The target is a winged helix-turn-helix domain-containing protein from Rothia, and the sequence studied may represent just one domain of it. The site is largely helical, with aromatic and aliphatic side chains bordered by charged residues and loops. The starting design is a 72-residue minibinder with three helices.

Target sequence: MSPEPVLSEPSPLPKLHEFMPAVLSYLSDGSVRTSKEIRSAVAEALGLSSRQLAAKLPSGRLVYADRTYWAYKYLEQWGAVKSPQHAHFVIMDKGRGLMVGMHYRRGGCQ

Starting binder sequence: MSEEFEDDEDEILEFYKKNPALYRLAQSLMESFASAVQSVYEETGNEEKVYETMVKSVKKYQEEMEKLEAEQ

This is the structural model for those sequences.
């Protein structure tokens, strides 16, 4: 284990499954948003610190950017969101259903 | 065109195209995800179960992607 922080080492960022609700919540008003807007909004919604924003995968790519990308790509693959034009995304009815399920998952605490 | 975007969807996709093992795994996992979630959606119509399936699938798939990337 290195005594120095290494930018390529994992940091305690939220996991992909935690990025997905943030993407859905941001898109929930039905607006069409760009991939850049989604990335910025999700980082803000998750309260990512400067260190988390700078964290890099072994390849040198930013961890939070990569997780945001896969969050909306997974949602798109199932049809929770769609892309009406390149790098733009909008919520679909399946995505609204996920948001309902998200809230009901916490029918108790947490 | 310059491929030096920090947050452009195209820049991230170009990385995965240059890393075919990661790209192939990611595509397979997305397909498995969509199939699993769609089956629960069709079988139950229960939004909570659909959401739980999404979370469970993505947790597993992220671990697979991270493991492969660490090996490269």
């Amino acid at each position: 284990m290195s005594p120095e922080p290494v930018l390529s080492e994992p940091s305690p960022l939220p996991k992909l499954h935690e990025f997905m609700p943030a993407v859905l919540s941001y898109l929930s008003d039905g607006s069409v948003r760009t991939s850049k807007e989604i990335r910025s909004a999700v980082a803000e919604a998750l309260g990512l610190s400067s260190r988390q924003l700078a964290a890099k995968l072994p390849s040198g790519r930013l961890v939070y950017a990569d997780r945001t990308y896969w969050a909306y790509k997974y949602l798109e693959q199932w049809g929770a969101v769609k892309s009406p034009q390149h790098a733009h995304f909008v919520i679909m009815d399946k995505g609204r259903g996920l948001m309902v399920g998200m809230h009901y998952r916490r029918g108790g605490c947490q | 065109m310059s491929e030096e975007f920090e947050d452009d969807e195209d820049e991230i996709l170009e990385f995965y195209k240059k890393n075919p093992a990661l790209y192939r795994l990611a595509q397979s996992l997305m397909e498995s995800f969509a199939s699993a979630v769609q089956s629960v959606y069709e079988e139950t119509g229960n939004e909570e179960k659909v959401y739980e399936t999404m979370v469970k699938s993505v947790k597993k798939y992220q671990e697979e992607m991270e493991k492969l990337e660490a090996e490269q």

All structures and binding effects described here are computed estimates that only experiment could confirm. Each variant is built on the current lead, initially the starting design, and compared with it. Mutated residues always belong to the binder, and the partners they contact to the target.

The first variant combines Asp8 to Glu, Glu11 to Asp, Phe15 to Leu and Met54 to Glu, and it comes out far behind in the prediction. It cannot be placed on the target with confidence, so only the old contacts offer clues. Phe15 lies against the target's Ser59 and Arg61, and Met54, in helix 3, against Met20 and Leu98. Forcing a carboxylate into that nonpolar pocket is the likeliest cause.

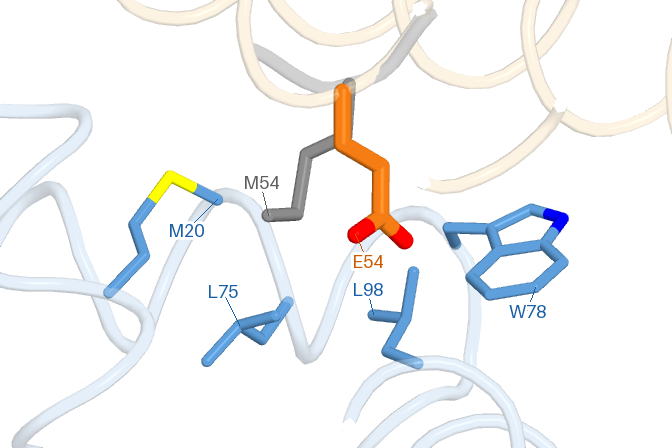
Met54 to Glu, overlaid on the earlier pose, with the old side chain gray, the new one orange and the target's Met20, Leu75, Trp78 and Leu98 blue. Throughout, dashed lines are the polar contacts of just the one model drawn; the text follows the consensus of the predictions, so the two can differ.

With Glu6 to Asp, Glu31 to Ala, Tyr61 to Trp and Gln62 to Arg, the design is expected to be a much weaker binder. In helix 3, Gln62 hydrogen-bonds to the backbone of the target's Leu16, whereas arginine only grazes Asp66. Trp61 also all but loses the tyrosine's packing on Tyr74. Both replacements may be too large for their places.

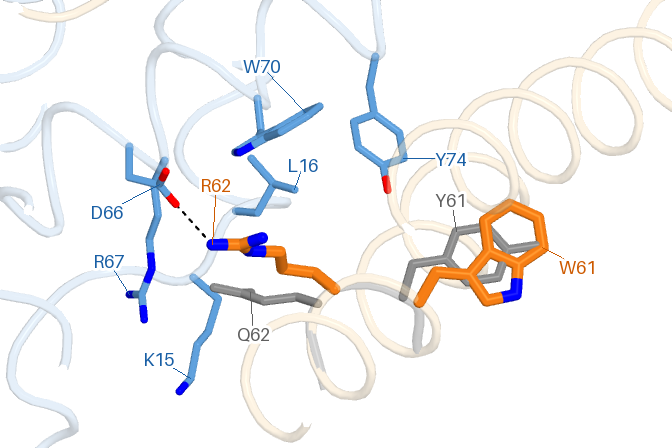
Gln62 to Arg and Tyr61 to Trp, with target residues including Lys15, Leu16, Asp66 and Tyr74.

Pairing Ile12 to Phe with Ala34 to Leu leaves the prediction about level. Phe12, in helix 1, extends from the target's Ala65 and Tyr69 to Arg61 and Asp66, while Leu34 keeps alanine's partners, Gln77 and Trp78. Both positions appear to accept extra bulk, and the current lead is retained.

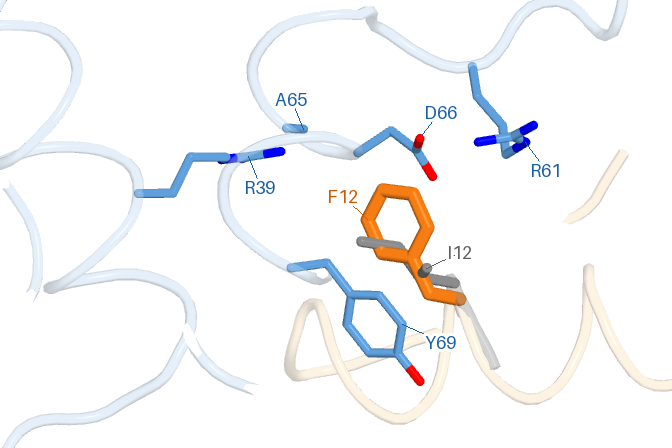
Ile12 to Phe, with the target's Arg61, Ala65, Asp66 and Tyr69.

Glu6 to Asp with Val37 to Ser falls far behind in the prediction. Ser37, in helix 2, stays against the target's Trp78 and adds a hydrogen bond to Tyr74, but a hydroxyl may be a poor substitute for valine in so hydrophobic a setting. Asp6 hardly reaches Lys36, yet it occurs in an earlier large loss and cannot be excluded.

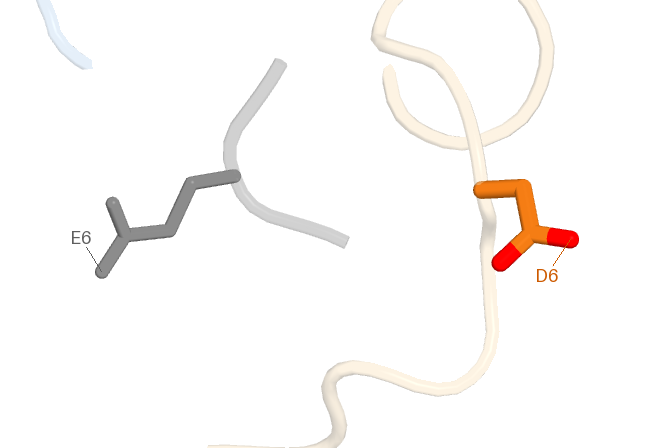
Glu6 to Asp, with the old binder superimposed on the new pose and no target residue near enough to draw.

The combination of Asp7 to Ser, Ala34 to Leu, Val37 to Ala and Tyr61 to Phe is expected to bind about as well as the current lead. Ser7 leaves the target's Lys36, Ala37 remains on Trp78, Leu34 adds Tyr74, and Phe61 spreads onto Leu16 and Trp70. The tolerance of alanine suggests that polarity matters more than size at position 37, although Leu34 may be compensating.

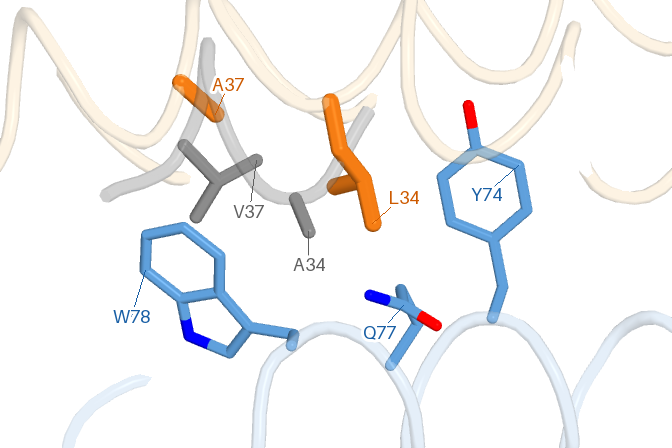
Ala34 to Leu and Val37 to Ala, with the target's Tyr74, Gln77 and Trp78.

Asp7 to Asn, Ile12 to Gln, Ala21 to Gly and Glu47 to Met together make little predicted difference. Asn7 moves to the target's Ala87, and Gln12 hydrogen-bonds to Arg61 while staying on Tyr69, so this edge seems to accept polar groups too. Met47 rests on Gly97, and position 21 has no lasting contact.

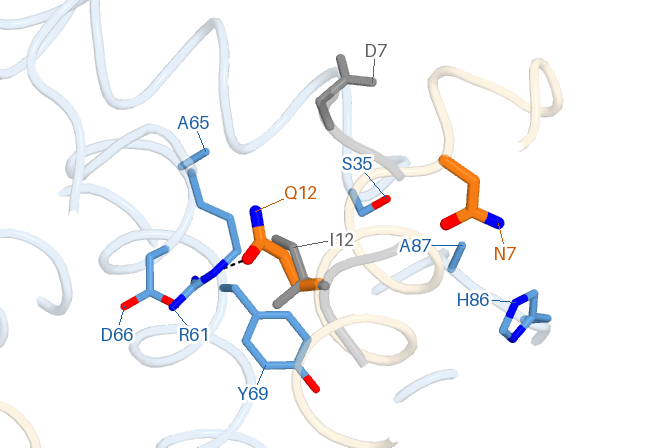
Ile12 to Gln and Asp7 to Asn, with target residues including Arg61, Tyr69 and Ala87.

A variant carrying Asp7 to Trp, Phe15 to Trp, Met30 to Tyr and Gln62 to Tyr is expected to be a far weaker binder. Met30, in helix 2, lies across the target's Trp70, Lys73, Tyr74 and Gln77, and the stiffer tyrosine loses Lys73. Tyr62 trades the Leu16 backbone hydrogen bond for one to Asp66. Trp15 keeps its partners and Trp7 finds new ones around Arg61, evidently without offsetting the damage.

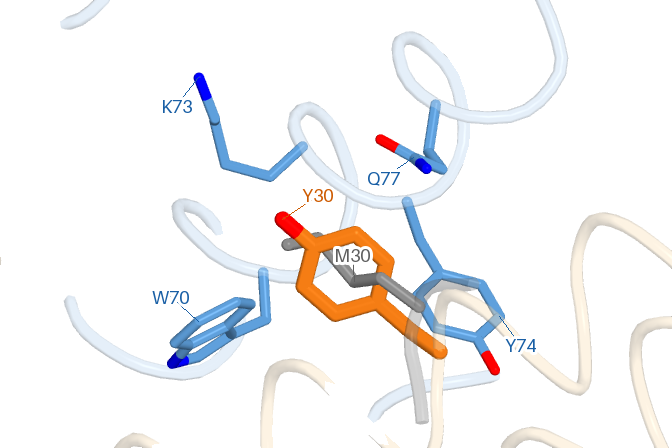
Met30 to Tyr, with the target's Trp70, Lys73, Tyr74 and Gln77.

When Asp7 to Trp accompanies Phe33 to Ile, the design again comes out far behind in the prediction. Trp7, in the N-terminal loop, leaves the target's Lys36 and merely brushes Arg39 and Leu62. Ile33 keeps Tyr74 but loses Met20. That contact also disappears in neutral variants, so the cause may instead be the loss of the aromatic ring or the exposed tryptophan.

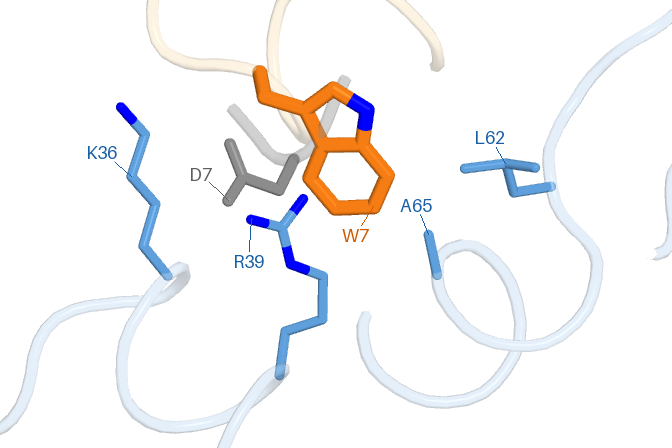
Asp7 to Trp, with the target's Lys36, Arg39, Leu62 and Ala65.

Glu9 to Phe with Leu29 to Tyr is level with the current lead in the prediction. Phe9 gives up a salt bridge to the target's Lys73 but packs more widely, adding Ser35, Tyr72, His86 and Ala87. The two effects may cancel. Position 29 stays at the fringe of Tyr74.

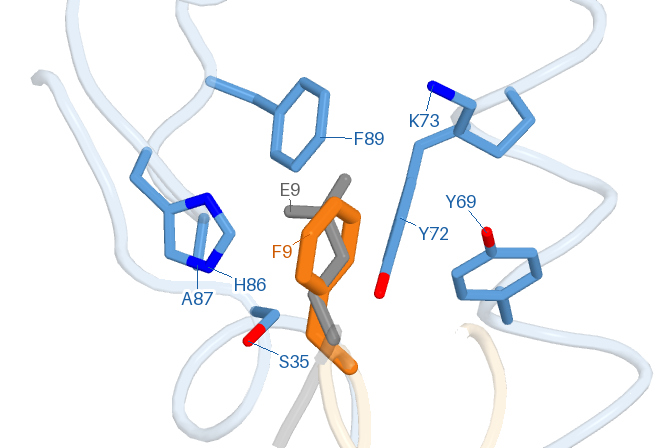
Glu9 to Phe, with target residues including Tyr69, Tyr72, Lys73, His86 and Phe89.

Combining Asp7 to Asn, Ile12 to Met, Ala34 to Leu and Glu47 to Met leaves expected binding essentially unchanged. Met47, in helix 3, now reaches the target's Trp78 and Leu98, Met12 touches Arg61, Asp66 and Tyr69, and Asn7 hydrogen-bonds to His86. These plausible contacts bring no net gain, perhaps because others lapse, including the bond from binder Gln38 to Lys94.

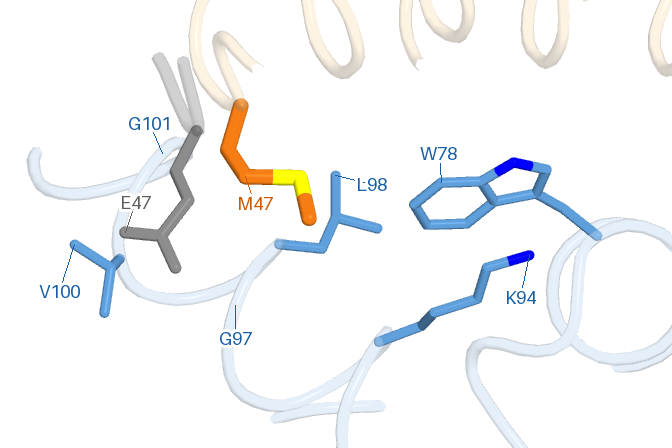
Glu47 to Met, with target residues including Trp78, Gly97, Leu98 and Val100.

The next variant carries Glu47 to Met, Val58 to Leu, Lys59 to Ile and Glu69 to Asp, and it comes out ahead in the prediction. All four lie in helix 3. Leu58 keeps valine's partners, the target's Leu16, His17, Met20 and Tyr74, and may fill that pocket better. Ile59 offers His17 an uncharged surface, Asp69 hydrogen-bonds to both the side chain and backbone of Ser59, and Met47 reaches Trp78 and Leu98. Since Met47 also appears in neutral variants, the others probably contribute, though none is isolated. All four mutations are carried forward in the new lead.

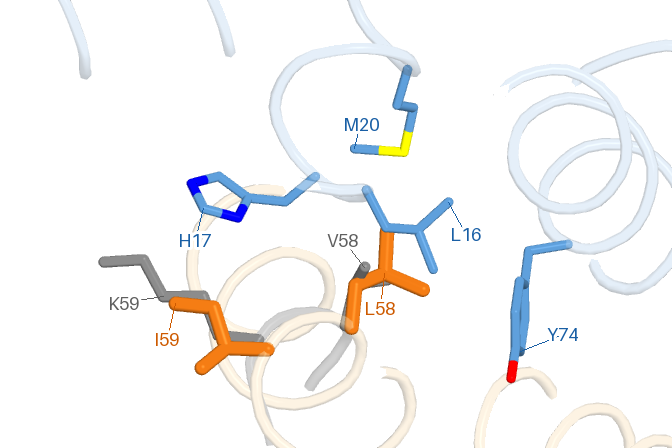
Val58 to Leu and Lys59 to Ile, with the target's Leu16, His17, Met20 and Tyr74.

Glu9 to Ala, Tyr51 to Thr, Glu52 to Asp and Glu66 to Leu give what is expected to be a weaker binder. Threonine, shorter than the tyrosine ring, loses the target's Met20 and Leu98. Salt bridges also vanish, from position 9 to Lys73, from 52 to Arg105 and from 66 to Arg67, so packing and charge pairing may both be responsible.

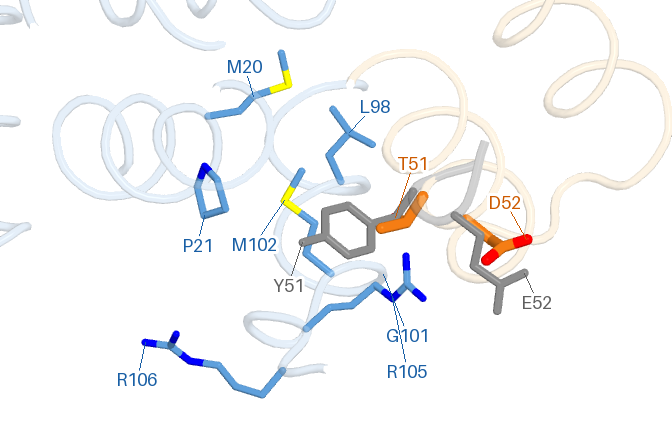
Tyr51 to Thr and Glu52 to Asp, with target residues including Met20, Leu98, Met102 and Arg105.

With Glu11 to Asp, Ile12 to Ala, Val37 to Trp and Glu52 to Asp, the prediction hardly moves. Asp11 gains a salt bridge to the target's Arg39, Ala12 retains only Tyr69, and Asp52 here keeps its pairing with Arg105. Trp37 packs on Tyr74 and Trp78, consistent with a position that accepts nonpolar side chains of very different sizes.

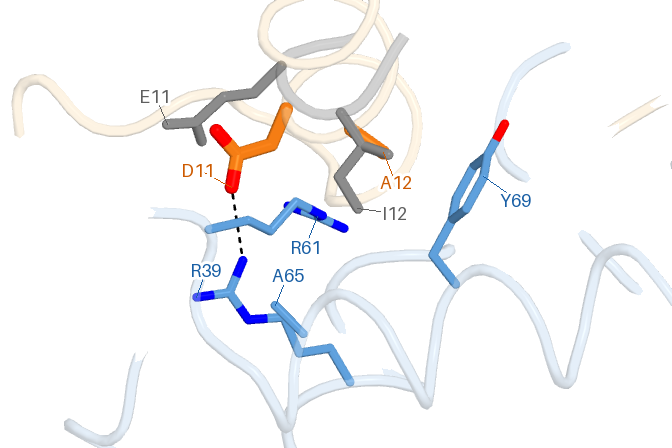
Ile12 to Ala and Glu11 to Asp, with the target's Arg39, Arg61, Ala65 and Tyr69.

Glu9 to Asp together with Met30 to His comes out behind in the prediction. The shorter Asp9 hydrogen-bonds to the target's Tyr72 instead of pairing with Lys73. His30 keeps Trp70 and Tyr74 but loses Lys73 and Gln77. As phenylalanine at position 9 forgoes the salt bridge without net cost, the loss of the flexible methionine is the stronger suspect.

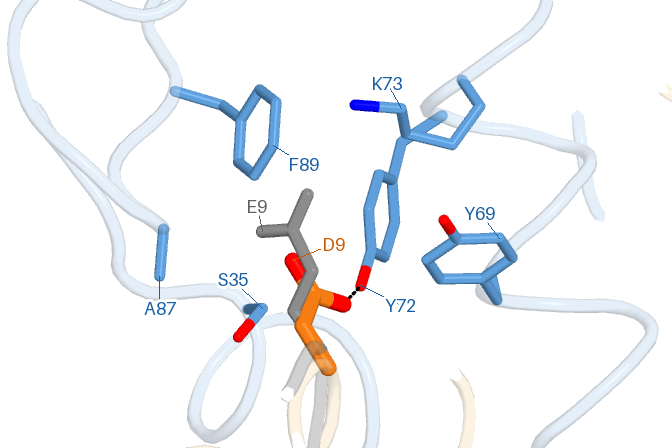
Glu9 to Asp, with target residues including Tyr69, Tyr72, Lys73 and Phe89.

Weaker binding is expected from Glu14 to Ala, Met47 to Glu, Leu58 to Ala and Leu68 to Lys. Positions 14 and 68 make no persistent target contact. Ala58 no longer reaches the target's Met20, and Glu47 withdraws from Trp78 and Leu98. Undoing the hydrophobic packing of helix 3 is the natural explanation.

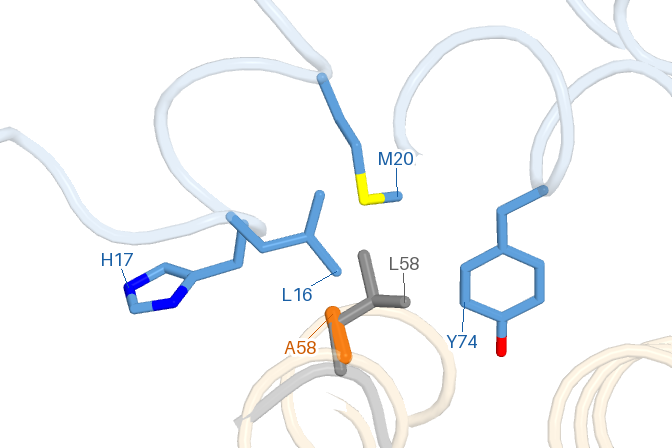
Leu58 to Ala, with the target's Leu16, His17, Met20 and Tyr74.

The variant with Glu31 to Pro, Met47 to Lys, Glu48 to Arg and Asp69 to Ala falls behind in the prediction. Lys47 loses the target's Trp78 and Leu98, and Ala69 cannot form the hydrogen bonds to Ser59. Arg48 stays on Tyr104 but adds positive charge near a basic stretch of the target, while proline may distort helix 2.

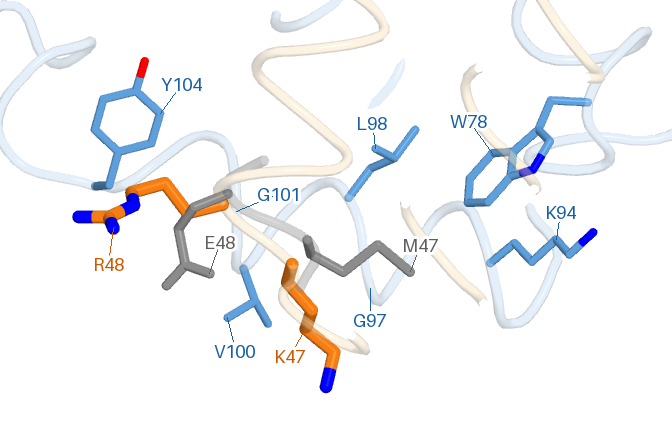
Met47 to Lys and Glu48 to Arg, with target residues including Trp78, Leu98, Val100 and Tyr104.

Ala34 to Leu with Tyr61 to His is expected to be a stronger binder. Leu34 packs on the target's Trp78 as well as Gln77. Where Tyr61 touches only Tyr74, the smaller histidine fits among Leu16, Trp70 and Tyr74 and hydrogen-bonds to the last. Leu34 has so far appeared only in neutral variants, which points toward His61, but the two may act together. Both mutations pass into the new lead.

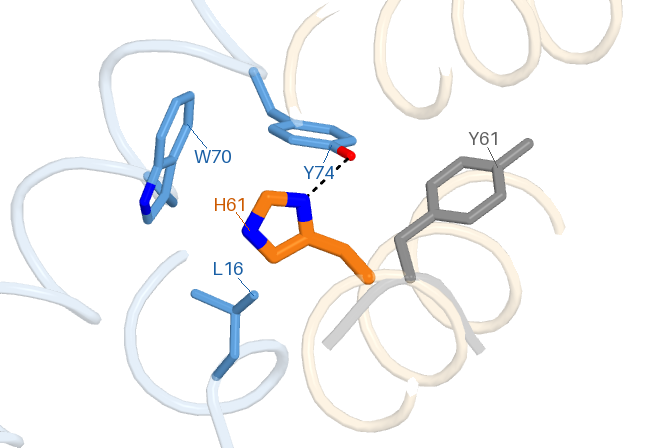
Tyr61 to His, with the target's Leu16, Trp70 and Tyr74.

Glu9 to Pro with Asp10 to Gly comes out about even in the prediction. Pro9 exchanges a salt bridge to the target's Lys73 and nearby hydrogen bonds for packing on Tyr69 and Tyr72, and Gly10 loses the hydrogen bond to His86. The start of helix 1 seems able to rearrange at little cost.

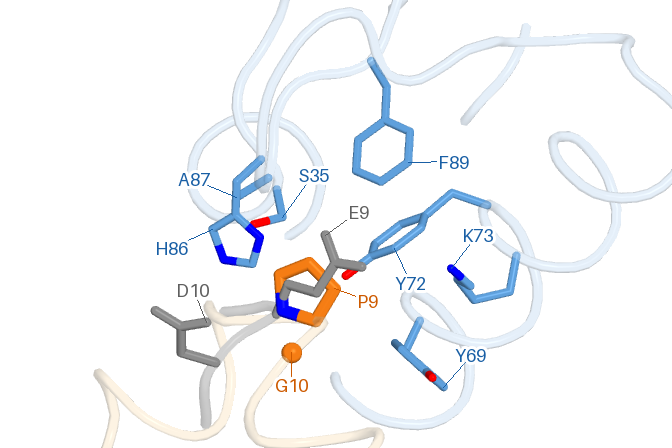
Glu9 to Pro and Asp10 to Gly, with target residues including Tyr69, Tyr72, Lys73 and His86.

Ala26 to Ile, Met30 to Val, Leu34 to Ser and Asp69 to Ser put the design far behind in the prediction. Ile26 stays on the target's Trp70, but Val30 loses Trp70 and Lys73, and Ser34 loses Trp78. Ser69 makes neither hydrogen bond to Ser59. Thinner packing along helix 2 and a loosened end of helix 3 probably compound each other.

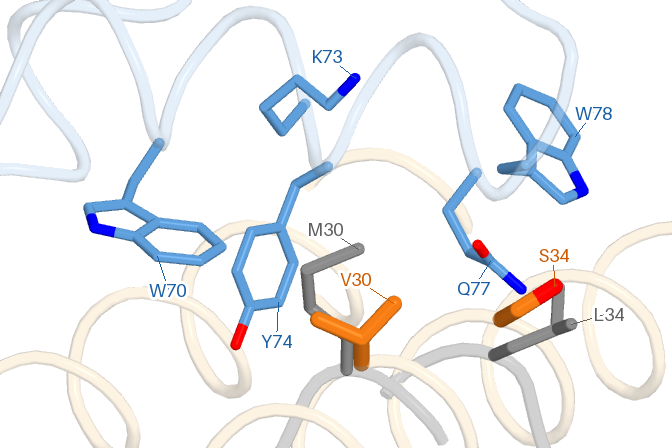
Met30 to Val and Leu34 to Ser, with the target's Trp70, Lys73, Tyr74, Gln77 and Trp78.

The best design overall carries Ala34 to Leu, Glu47 to Met, Val58 to Leu, Lys59 to Ile, Tyr61 to His and Glu69 to Asp. It is expected to be a stronger binder than the starting design, and its interface is modelled with confidence.

Final binder sequence: MSEEFEDDEDEILEFYKKNPALYRLAQSLMESFLSAVQSVYEETGNMEKVYETMVKSLIKHQEEMEKLDAEQ

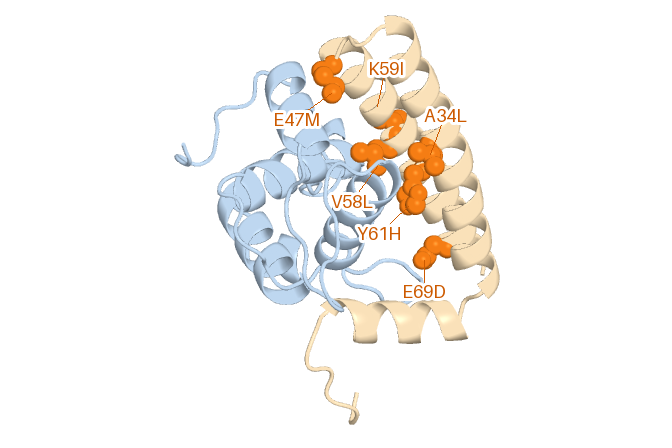
The final complex, with the target pale blue, the binder pale orange and side chains that differ from the start as orange spheres.

Because every variant changes several residues, preferences at single positions remain inferences. The predictions favor a hydrophobic face on helices 2 and 3 covering the target's Leu16, Met20, Trp70, Tyr74, Trp78 and Leu98. On the binder, this means flexible methionines at 30, 47 and 54, aromatic rings at 33 and 51, leucines at 34 and 58, isoleucine at 59 and a nonpolar residue at 37. Compact polar groups complete the fit: His61 bonds to the target's Tyr74, Gln62 to the Leu16 backbone and Asp69 to Ser59.

Binder positions 9, 10 and 12 are permissive, and extra contacts there bring no predicted gain. The predictions argue against putting charge into the hydrophobic face, shrinking its side chains at 30, 51 or 58, and placing bulky residues at 7, 61 or 62.